# Editing a nanobody against CDGSH iron-sulfur domain-containing protein 1

The starting design is a 115-residue nanobody with no settled way of sitting on its target, CDGSH iron-sulfur domain-containing protein 1. Every structure and outcome here is a computer prediction, with no binding measurements behind it.

Target sequence: MGLSSNSAVRVEWIAAVTFAAGTAALGYLAYKKFYAKENRTKAMVNLQIQKDNPKVVHAFDMEDLGDKAVYCRCWRSKKFPFCDGAHIKHNEETGDNVGPLIIKKKET

Starting nanobody: QVQLVESGGGLVQAGGSLRLSCAASGFEDDIFEWAWYRQAPGKEREWVAAILLGIDTTKYADSVKGRFTISRDNAKNTVYLQMNSLKPEDTAVYYCYVLHEHTYWGQGTQVTVSA

In silico complex, binder last:
């Protein structure tokens, strides 16, 4: 049951190349999966508010608004949907330019 | 004409104090925010402190929290920045900032903190 030196070398070489290629492919796929997940998280607008809710919606009747209301547009307020100033820290950390929505009655 | 005039800058030794003032005139609408920003040479302008009048709160950058206090005098339409325990890294041009529908900037006042 002796293998010729050429046959044994070819089998070992084929096995080594196959293993190396398989390992590289698995590493590449794992890297792609991790990188794709990171990019998806970066694209999210809402990172933290009511994540157990499939869609976050707030609705107000116009007659229930007071003379002034200030709403969050940064999705960082601890008083969401109202502004608490969190957009300032968000802008400083990210270089963004987000401010609140201000609704008020015009003075006469 | 809308106008913001800063004052109170100068040279001070580390550990010292300064009080900046910003007097506003010519605003037709309610002011939502008073703030102070600063810009050191070769660096981007950075936020320091703010009064958010629409929600009656104050906010501070982490680098100045506990050392700086922002306040307002409604009768004089003026905002102040009390700067205590000053450090050389606080050296910058300090700008007054006002927000309503638009942003308005003062011309700046130099603060220099020597070691």
């Amino acid at each position: 049951m002796g293998l010729s030196s050429n046959s044994a070398v070819r089998v070992e070489w084929i096995a080594a190349v196959t293993f190396a290629a398989g390992t590289a492919a698995l590493g590449y796929l794992a890297y792609k999966k991790f990188y794709a997940k990171e990019n998806r998280t970066k694209a999210m607008v809402n990172l933290q508010i009511q994540k157990d809710n499939p869609k976050v919606v707030h609705a107000f009747d116009m007659e229930d608004l007071g003379d002034k209301a200030v709403y969050c547009r940064c999705w960082r307020s601890k008083k969401f949907p109202f502004c608490d100033g969190a957009h300032i820290k968000h802008n400083e950390e990210t270089g963004d330019n987000v401010g609140p929505l201000i609704i008020k009655k015009k003075e006469t | 004409q809308v106008q913001l005039v800063e004052s109170g800058g100068g040279l001070v030794q580390a550990g010292g104090s300064l009080r900046l003032s910003c007097a506003a005139s010519g605003f037709e609408d309610d002011i939502f925010e008073w703030a102070w920003y600063r810009q050191a040479p070769g660096k981007e302008r950075e936020w320091v402190a703010a009064i958010l009048l629409g929600i009656d709160t104050t906010k501070y950058a982490d680098s100045v929290k506990g050392r700086f206090t922002i306040s307002r005098d409604n009768a004089k339409n003026t905002v102040y920045l009390q700067m205590n325990s000053l450090k050389p890294e606080d050296t910058a041009v300090y700008y007054c900032y006002v927000l309503h529908e638009h942003t308005y900037w003062g011309q700046g006042t130099q603060v220099t903190v020597s070691a």

Residues are numbered sequentially along each chain, not by an antibody scheme. Each round edits the working design, meaning the best one so far, and is compared with it. CDR1, CDR2 and CDR3 are the nanobody's three variable loops.

## Round 1: D30S and I55L

Making D30S and I55L in the binder's loops is predicted to disfavor binding to the target. The first edit removes a negative charge from CDR1, and the second shifts the branch point of a hydrophobic side chain in CDR2. Neither design docks convincingly, so contacts cannot explain the difference. The starting design stays.

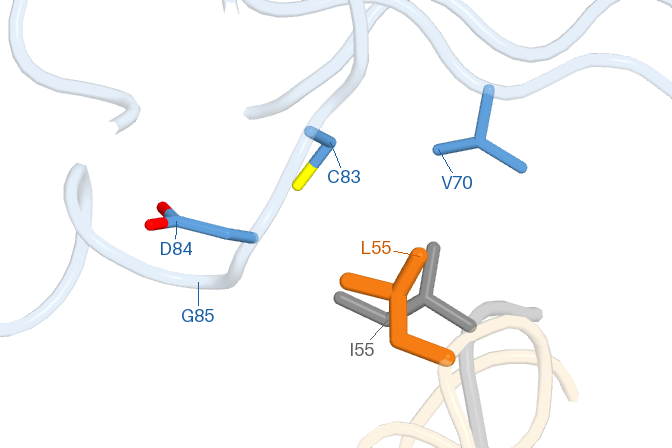
I55L near the target's Val70, Cys83, Asp84 and Gly85, with the old side chain in gray, the new one in orange and target residues in blue. The close-ups each come from a single predicted structure, whose polar contacts are dashed; the description keeps to bonds found in a majority of the models.

## Round 2: D30N, L52G and G54V

Together, D30N, L52G and G54V weaken predicted binding. Asn30 neutralizes an acid in CDR1, while CDR2 loses a hydrophobic side chain at 52 and gains one at 54. Moving a glycine may also change the shapes that loop can adopt, but the placement is still too uncertain to tell. All three edits are dropped.

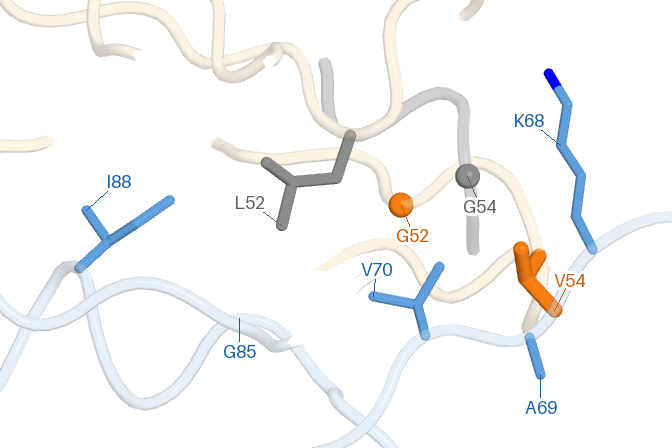
G54V and L52G near the target's Lys68, Val70, Gly85 and Ile88.

## Round 3: F32R and A50P

The F32R, A50P variant is expected to leave this binder less able to bind the target. An aromatic ring in CDR1 gives way to a flexible positive side chain, and proline restricts the backbone at the start of CDR2. Either could be costly, though there is no reliable complex to inspect. The working design is unchanged.

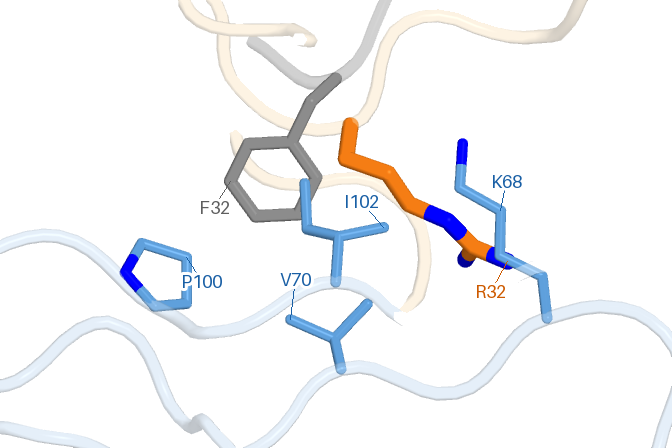
F32R near the target's Lys68, Val70, Pro100 and Ile102.

## Round 4: D29N, G54T, T57V and K59L

Introducing D29N, G54T, T57V and K59L into the binding region is predicted to favor binding, and a defined complex emerges. In CDR2, Thr54 rests against the target's Ile102, Leu59 lies over its Gly85, and Val57 just reaches its Asp84. Asn29 in CDR1 finds no consistent partner.

Among the unedited binder residues, Phe32 meets the target's Ile102 and Lys104, Leu52 meets Ile88, and Ile55 fits against Val70, Cys83 and Asp84. A more hydrophobic, less charged CDR2 plausibly suits this surface, although no single edit can take the credit. All four enter the working design.

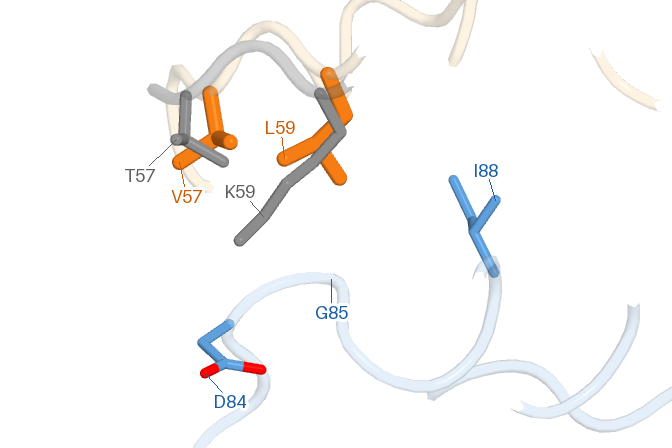
K59L and T57V near the target's Asp84, Gly85 and Ile88.

## Round 5: E33W, A50E, L52Y and L59F

Combining E33W, A50E, L52Y and L59F sharply weakens predicted binding. In the working design, Leu52 presses against the target's Ile88, Glu33 and Ala50 graze the same residue, and Leu59 covers the target's Gly85. The variant loses its defined placement. Three large rings and a relocated acid probably crowd this patch, and none is kept.

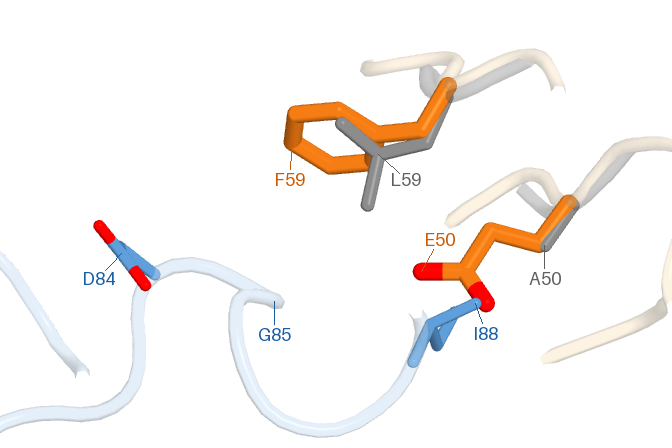
L59F and A50E overlaid on the earlier design's pose, near the target's Asp84, Gly85 and Ile88.

## Round 6: F32L, L52F and I55G

The F32L, L52F, I55G variant is expected to be less able to bind the target, and it no longer docks reliably. It shrinks the side chain facing the target's Ile102 and Lys104, enlarges the one facing Ile88, and removes the one lying against Val70, Cys83 and Asp84. Since no charge changes, the likely problem is shape or the added flexibility of glycine. The edits are discarded.

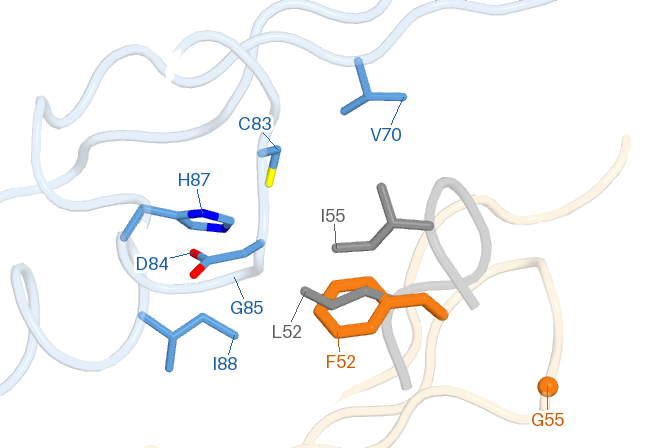
L52F and I55G overlaid on the earlier design's pose, near the target's Val70, Cys83, Asp84 and Ile88.

## Round 7: D30E, F32L and E33R

D30E, F32L and E33R, all within CDR1, are predicted to strongly disfavor binding. Beforehand, Asp30 brushes the target's Lys104, Phe32 lies against its Ile102 and Lys104, and Glu33 skims its Ile88. Afterwards the binder has no clear position. Losing the ring while reversing the charge next door may unsettle the loop. The working design stands.

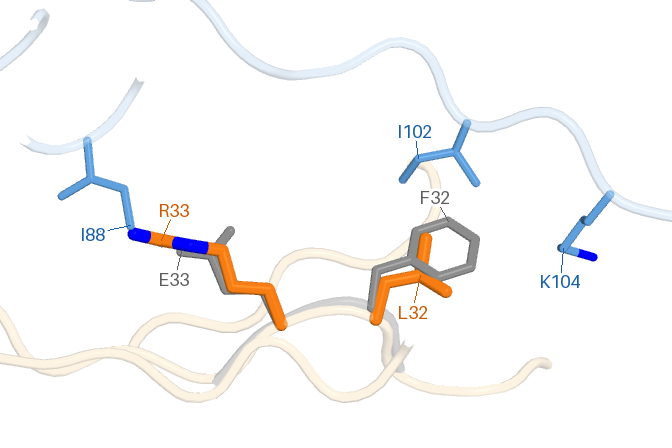
E33R and F32L overlaid on the earlier design's pose, near the target's Ile88, Ile102 and Lys104.

## Round 8: F32I, L53G and V57H

F32I with L53G and V57H greatly weakens computed binding and leaves the docking uncertain. In CDR2, Leu53 and Val57 have only glancing contacts to lose, with the target's Lys68 and Asp84 respectively. Phe32 has fuller ones, and isoleucine may not replace its flat face against the target's Ile102 and Lys104. Glycine could also loosen CDR2. Nothing is carried forward.

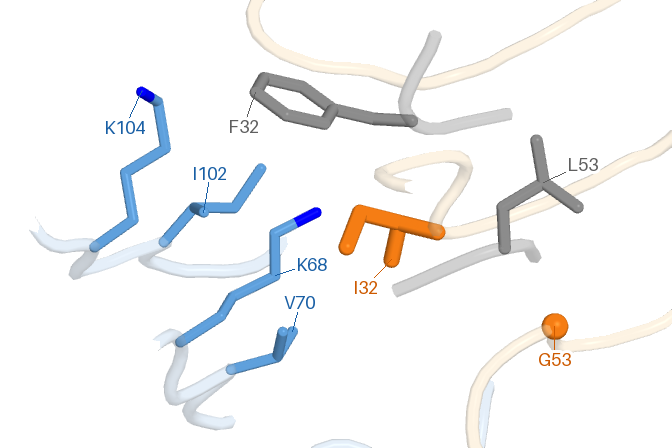
F32I and L53G near the target's Lys68, Val70, Ile102 and Lys104.

## Round 9: F32E, I55R and L59M

The F32E, I55R, L59M variant is expected to leave the binder far less able to bind. On paper, Glu32 could pair with the target's Lys104 and Arg55 with its Asp84, yet no dependable complex forms. The original Phe32 and Ile55 also cover the target's Ile102 and Val70, nonpolar surfaces that charged groups probably suit poorly. Met59 is a milder change over the target's Gly85. All three are set aside.

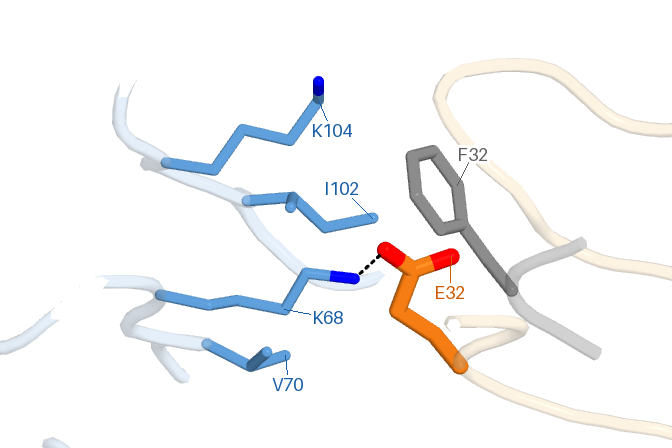
F32E near the target's Lys68, Val70, Ile102 and Lys104.

## Round 10: L99N and H100Q

L99N and H100Q within the binder's CDR3 are predicted to favor binding. Neither position makes a lasting contact with the target before or after, so direct contacts do not explain the gain. The two polar amides may suit exposure to water or alter the loop's shape. Both join the working design.

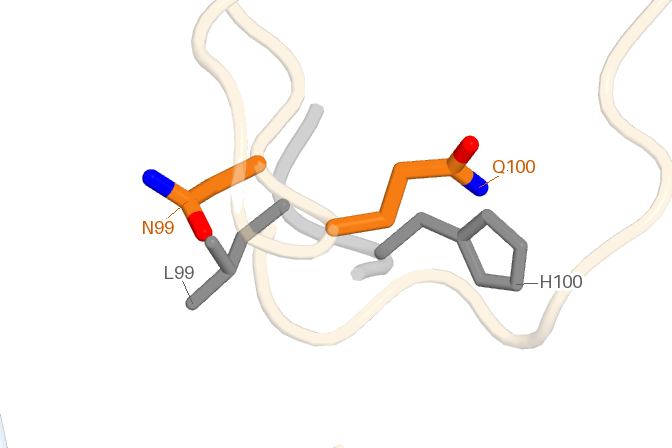
L99N and H100Q, with no target residue close enough to draw.

## Round 11: W34M, T54L, T58I and L59K

W34M, T54L, T58I and L59K together have essentially no effect on predicted binding. Like Thr54, Leu54 touches the target's Ile102 and forms a backbone hydrogen bond to its Lys68. Lys59 keeps the contact with the target's Gly85 and also reaches Ile88, while positions 34 and 58 stay out of steady contact.

Elsewhere, framework residue Trp47 loses its backbone hydrogen bond to the target's Glu92, so gains and losses may cancel. The working design stays as it is.

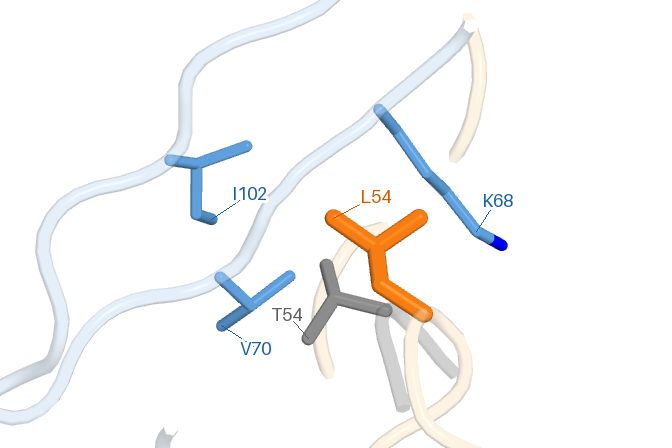
T54L near the target's Lys68, Val70 and Ile102.

## Round 12: F32V and E33L

The F32V, E33L variant is expected to be much less able to bind the target, and its placement becomes unreliable. In the working design, Phe32 leans on the target's Ile102 and Glu33 lightly touches its Ile88. Valine may be too short to stand in for the ring, and losing the acid could matter too. Neither edit is retained.

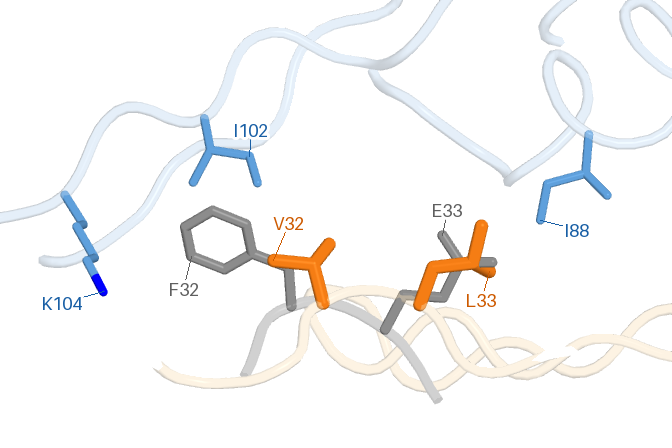
F32V and E33L near the target's Ile88, Ile102 and Lys104.

## Round 13: D30S and T58I

Placing D30S and T58I in the binding region is predicted to favor binding. Asp30 sits close to the target's Glu107, pairing two negative charges. Ser30 instead makes two hydrogen bonds to that residue, one involving backbone, and the binder's Phe32 regains contact with the target's Lys104. Position 58 in CDR2 has no steady partner either way.

Trading repulsion for hydrogen bonds is the likeliest explanation, though D30S is not tested alone. The same edit belongs to a losing pair in round 1, so its value may depend on the rest of the design. Both edits are carried forward.

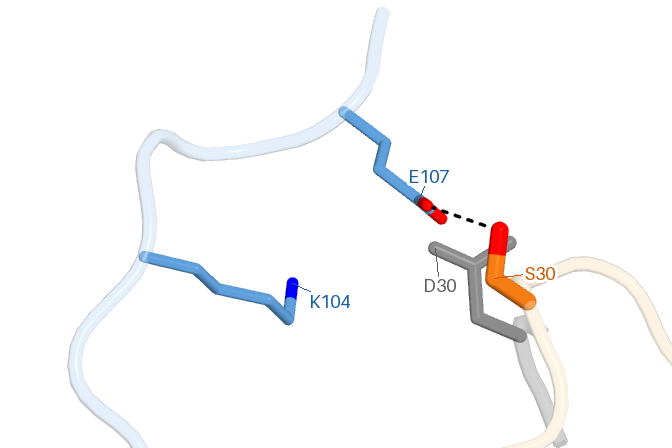
D30S near the target's Lys104 and Glu107.

## Round 14: L52E and I55H

L52E and I55H severely weaken modelled binding, leaving no well-defined complex. Leu52 normally covers the target's Ile88, and Ile55 nestles against its Val70, Cys83 and Asp84. Burying an acid and a polar ring here would probably mean shedding their bound water for little return. The working design keeps leucine and isoleucine.

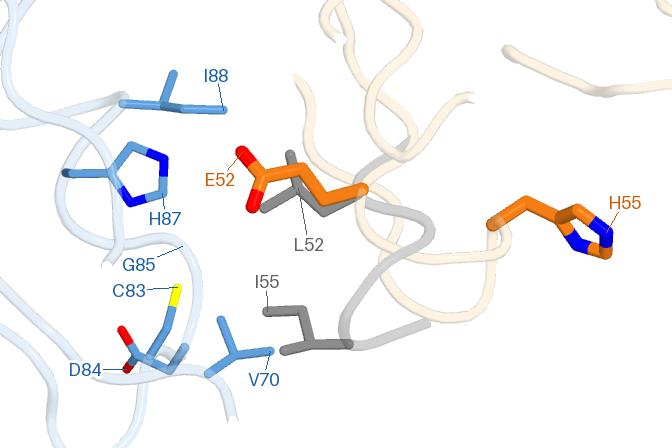
I55H and L52E overlaid on the earlier design's pose, near the target's Val70, Cys83, Asp84 and Ile88.

## Round 15: F32W and V57S

The F32W, V57S variant is expected to leave the binder less able to bind, although it still docks. Trp32 keeps the contact with the target's Ile102 but loses the one with Lys104. Ser57 gives up valine's light touch on the target's Asp84, and the binder's Thr54 slips off the target's Ile102. The larger ring may displace its neighbor on that shared surface. Both edits are dropped.

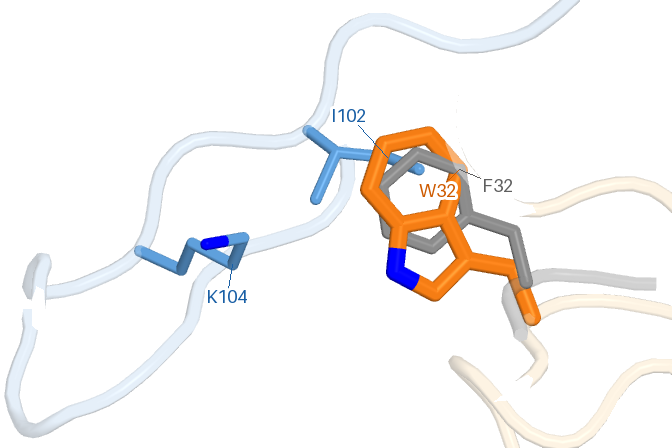
F32W near the target's Ile102 and Lys104.

## Round 16: F32L and E33M

F32L and E33M within CDR1 are predicted to strongly disfavor binding. With Phe32 replaced beside the target's Ile102 and Lys104, and Glu33 beside its Ile88, the binder no longer settles in place. As in round 12, two aliphatic side chains seem a poor substitute for the ring and the acid, and their effects cannot be separated. The working design is unchanged.

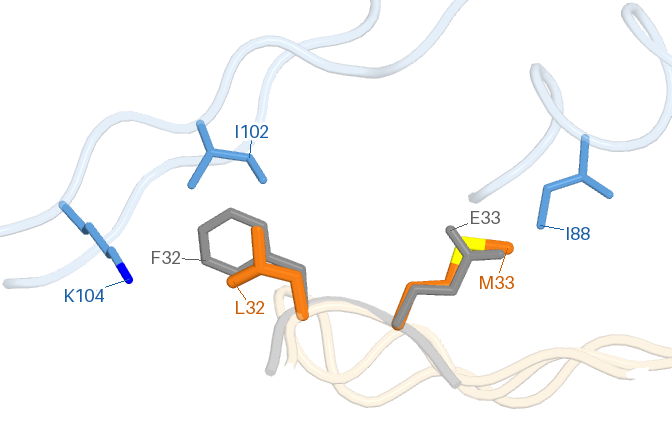
F32L and E33M near the target's Ile88, Ile102 and Lys104.

## Round 17: S30K, L52F, I55M and L59S

S30K, L52F, I55M and L59S together greatly weaken predicted binding. Lys30 might attract the target's Glu107, but it replaces a serine already hydrogen bonded there. The other edits reshape the CDR2 contacts with the target's Ile88, its Val70, Cys83 and Asp84 patch, and its Gly85. No clear docking survives, perhaps because so many contacts change at once, and none of the edits is kept.

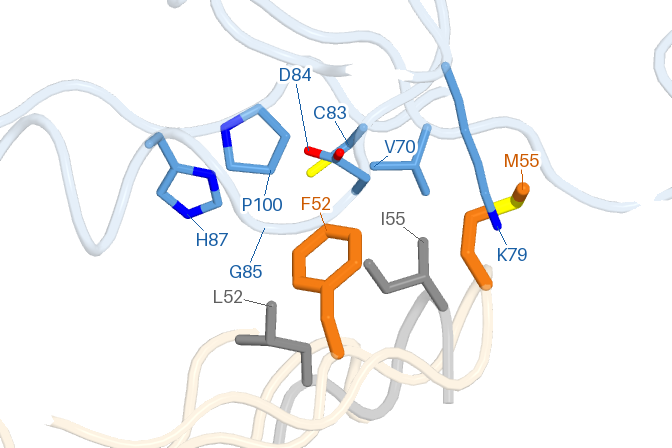
L52F and I55M near the target's Val70, Cys83, Asp84 and His87.

## Round 18: W34M, T54I and T103S

The W34M, T54I, T103S variant is expected to leave this binder better able to bind the target. Ile54 preserves the backbone hydrogen bond to the target's Lys68 and the contact with Ile102, and now also reaches Val70. Positions 34 in CDR1 and 103 in CDR3 make no consistent contact before or after.

Isoleucine keeps threonine's branching near the backbone while adding hydrophobic surface, which may let it bridge Val70 and Ile102 where leucine in round 11 does not. The other two edits could still contribute indirectly. All three are kept.

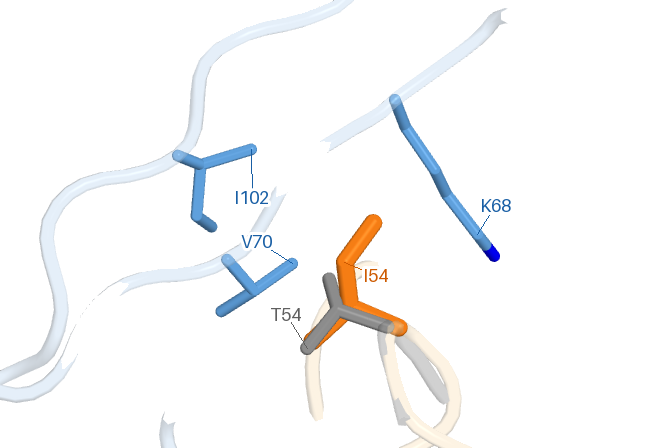
T54I near the target's Lys68, Val70 and Ile102.

## The resulting design

The round 18 design is the best overall, carrying D29N, D30S, W34M, G54I, T57V, T58I, K59L, L99N, H100Q and T103S relative to the start. Its predicted binding is far better than the starting design's, though the modelled interface is only moderately certain.

Final nanobody: QVQLVESGGGLVQAGGSLRLSCAASGFENSIFEMAWYRQAPGKEREWVAAILLIIDVILYADSVKGRFTISRDNAKNTVYLQMNSLKPEDTAVYYCYVNQEHSYWGQGTQVTVSA

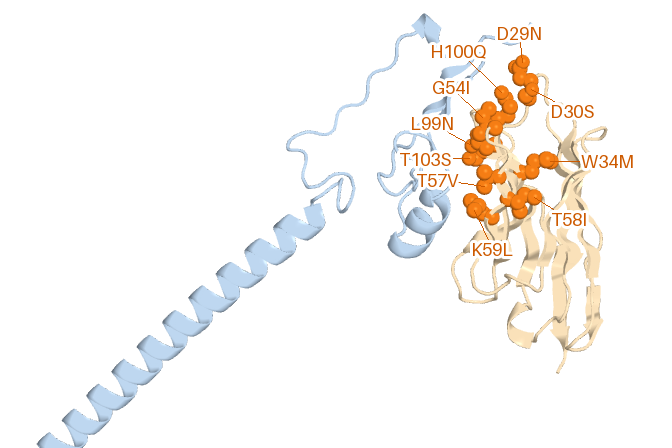
The whole final complex, with the target in pale blue, the binder in pale orange and side chains that differ from the start as orange spheres.

## What this target wants from a binder

The predictions favor a largely hydrophobic CDR2 with aliphatic side chains. The binder's Ile54 spans the target's strand residues Val70 and Ile102 and makes a backbone hydrogen bond to Lys68. Ile55 fits against the target's Val70, Cys83 and Asp84, and Leu52 covers its helical Ile88. Leu59 lies over the target's Gly85, though lysine appears tolerable there. From the framework, Trp47 meets the target's Ile88 and Glu92, with a backbone hydrogen bond to the latter.

In CDR1, the predictions favor phenylalanine at 32, against the target's Ile102 and Lys104, and small, neutral polar residues facing its Glu107, where Asn29 makes contact and Ser30 forms hydrogen bonds. Polar amides at 99 and 100 in CDR3 are also favored, without any steady contact.

The modelled results argue against an acid at binder position 30, charges or rings at 52 and 55, and replacing Phe32 or Glu33. Every variant that alters 32, 33, 52 or 55 fares worse, but each carries several edits, so the case for any one position remains an inference.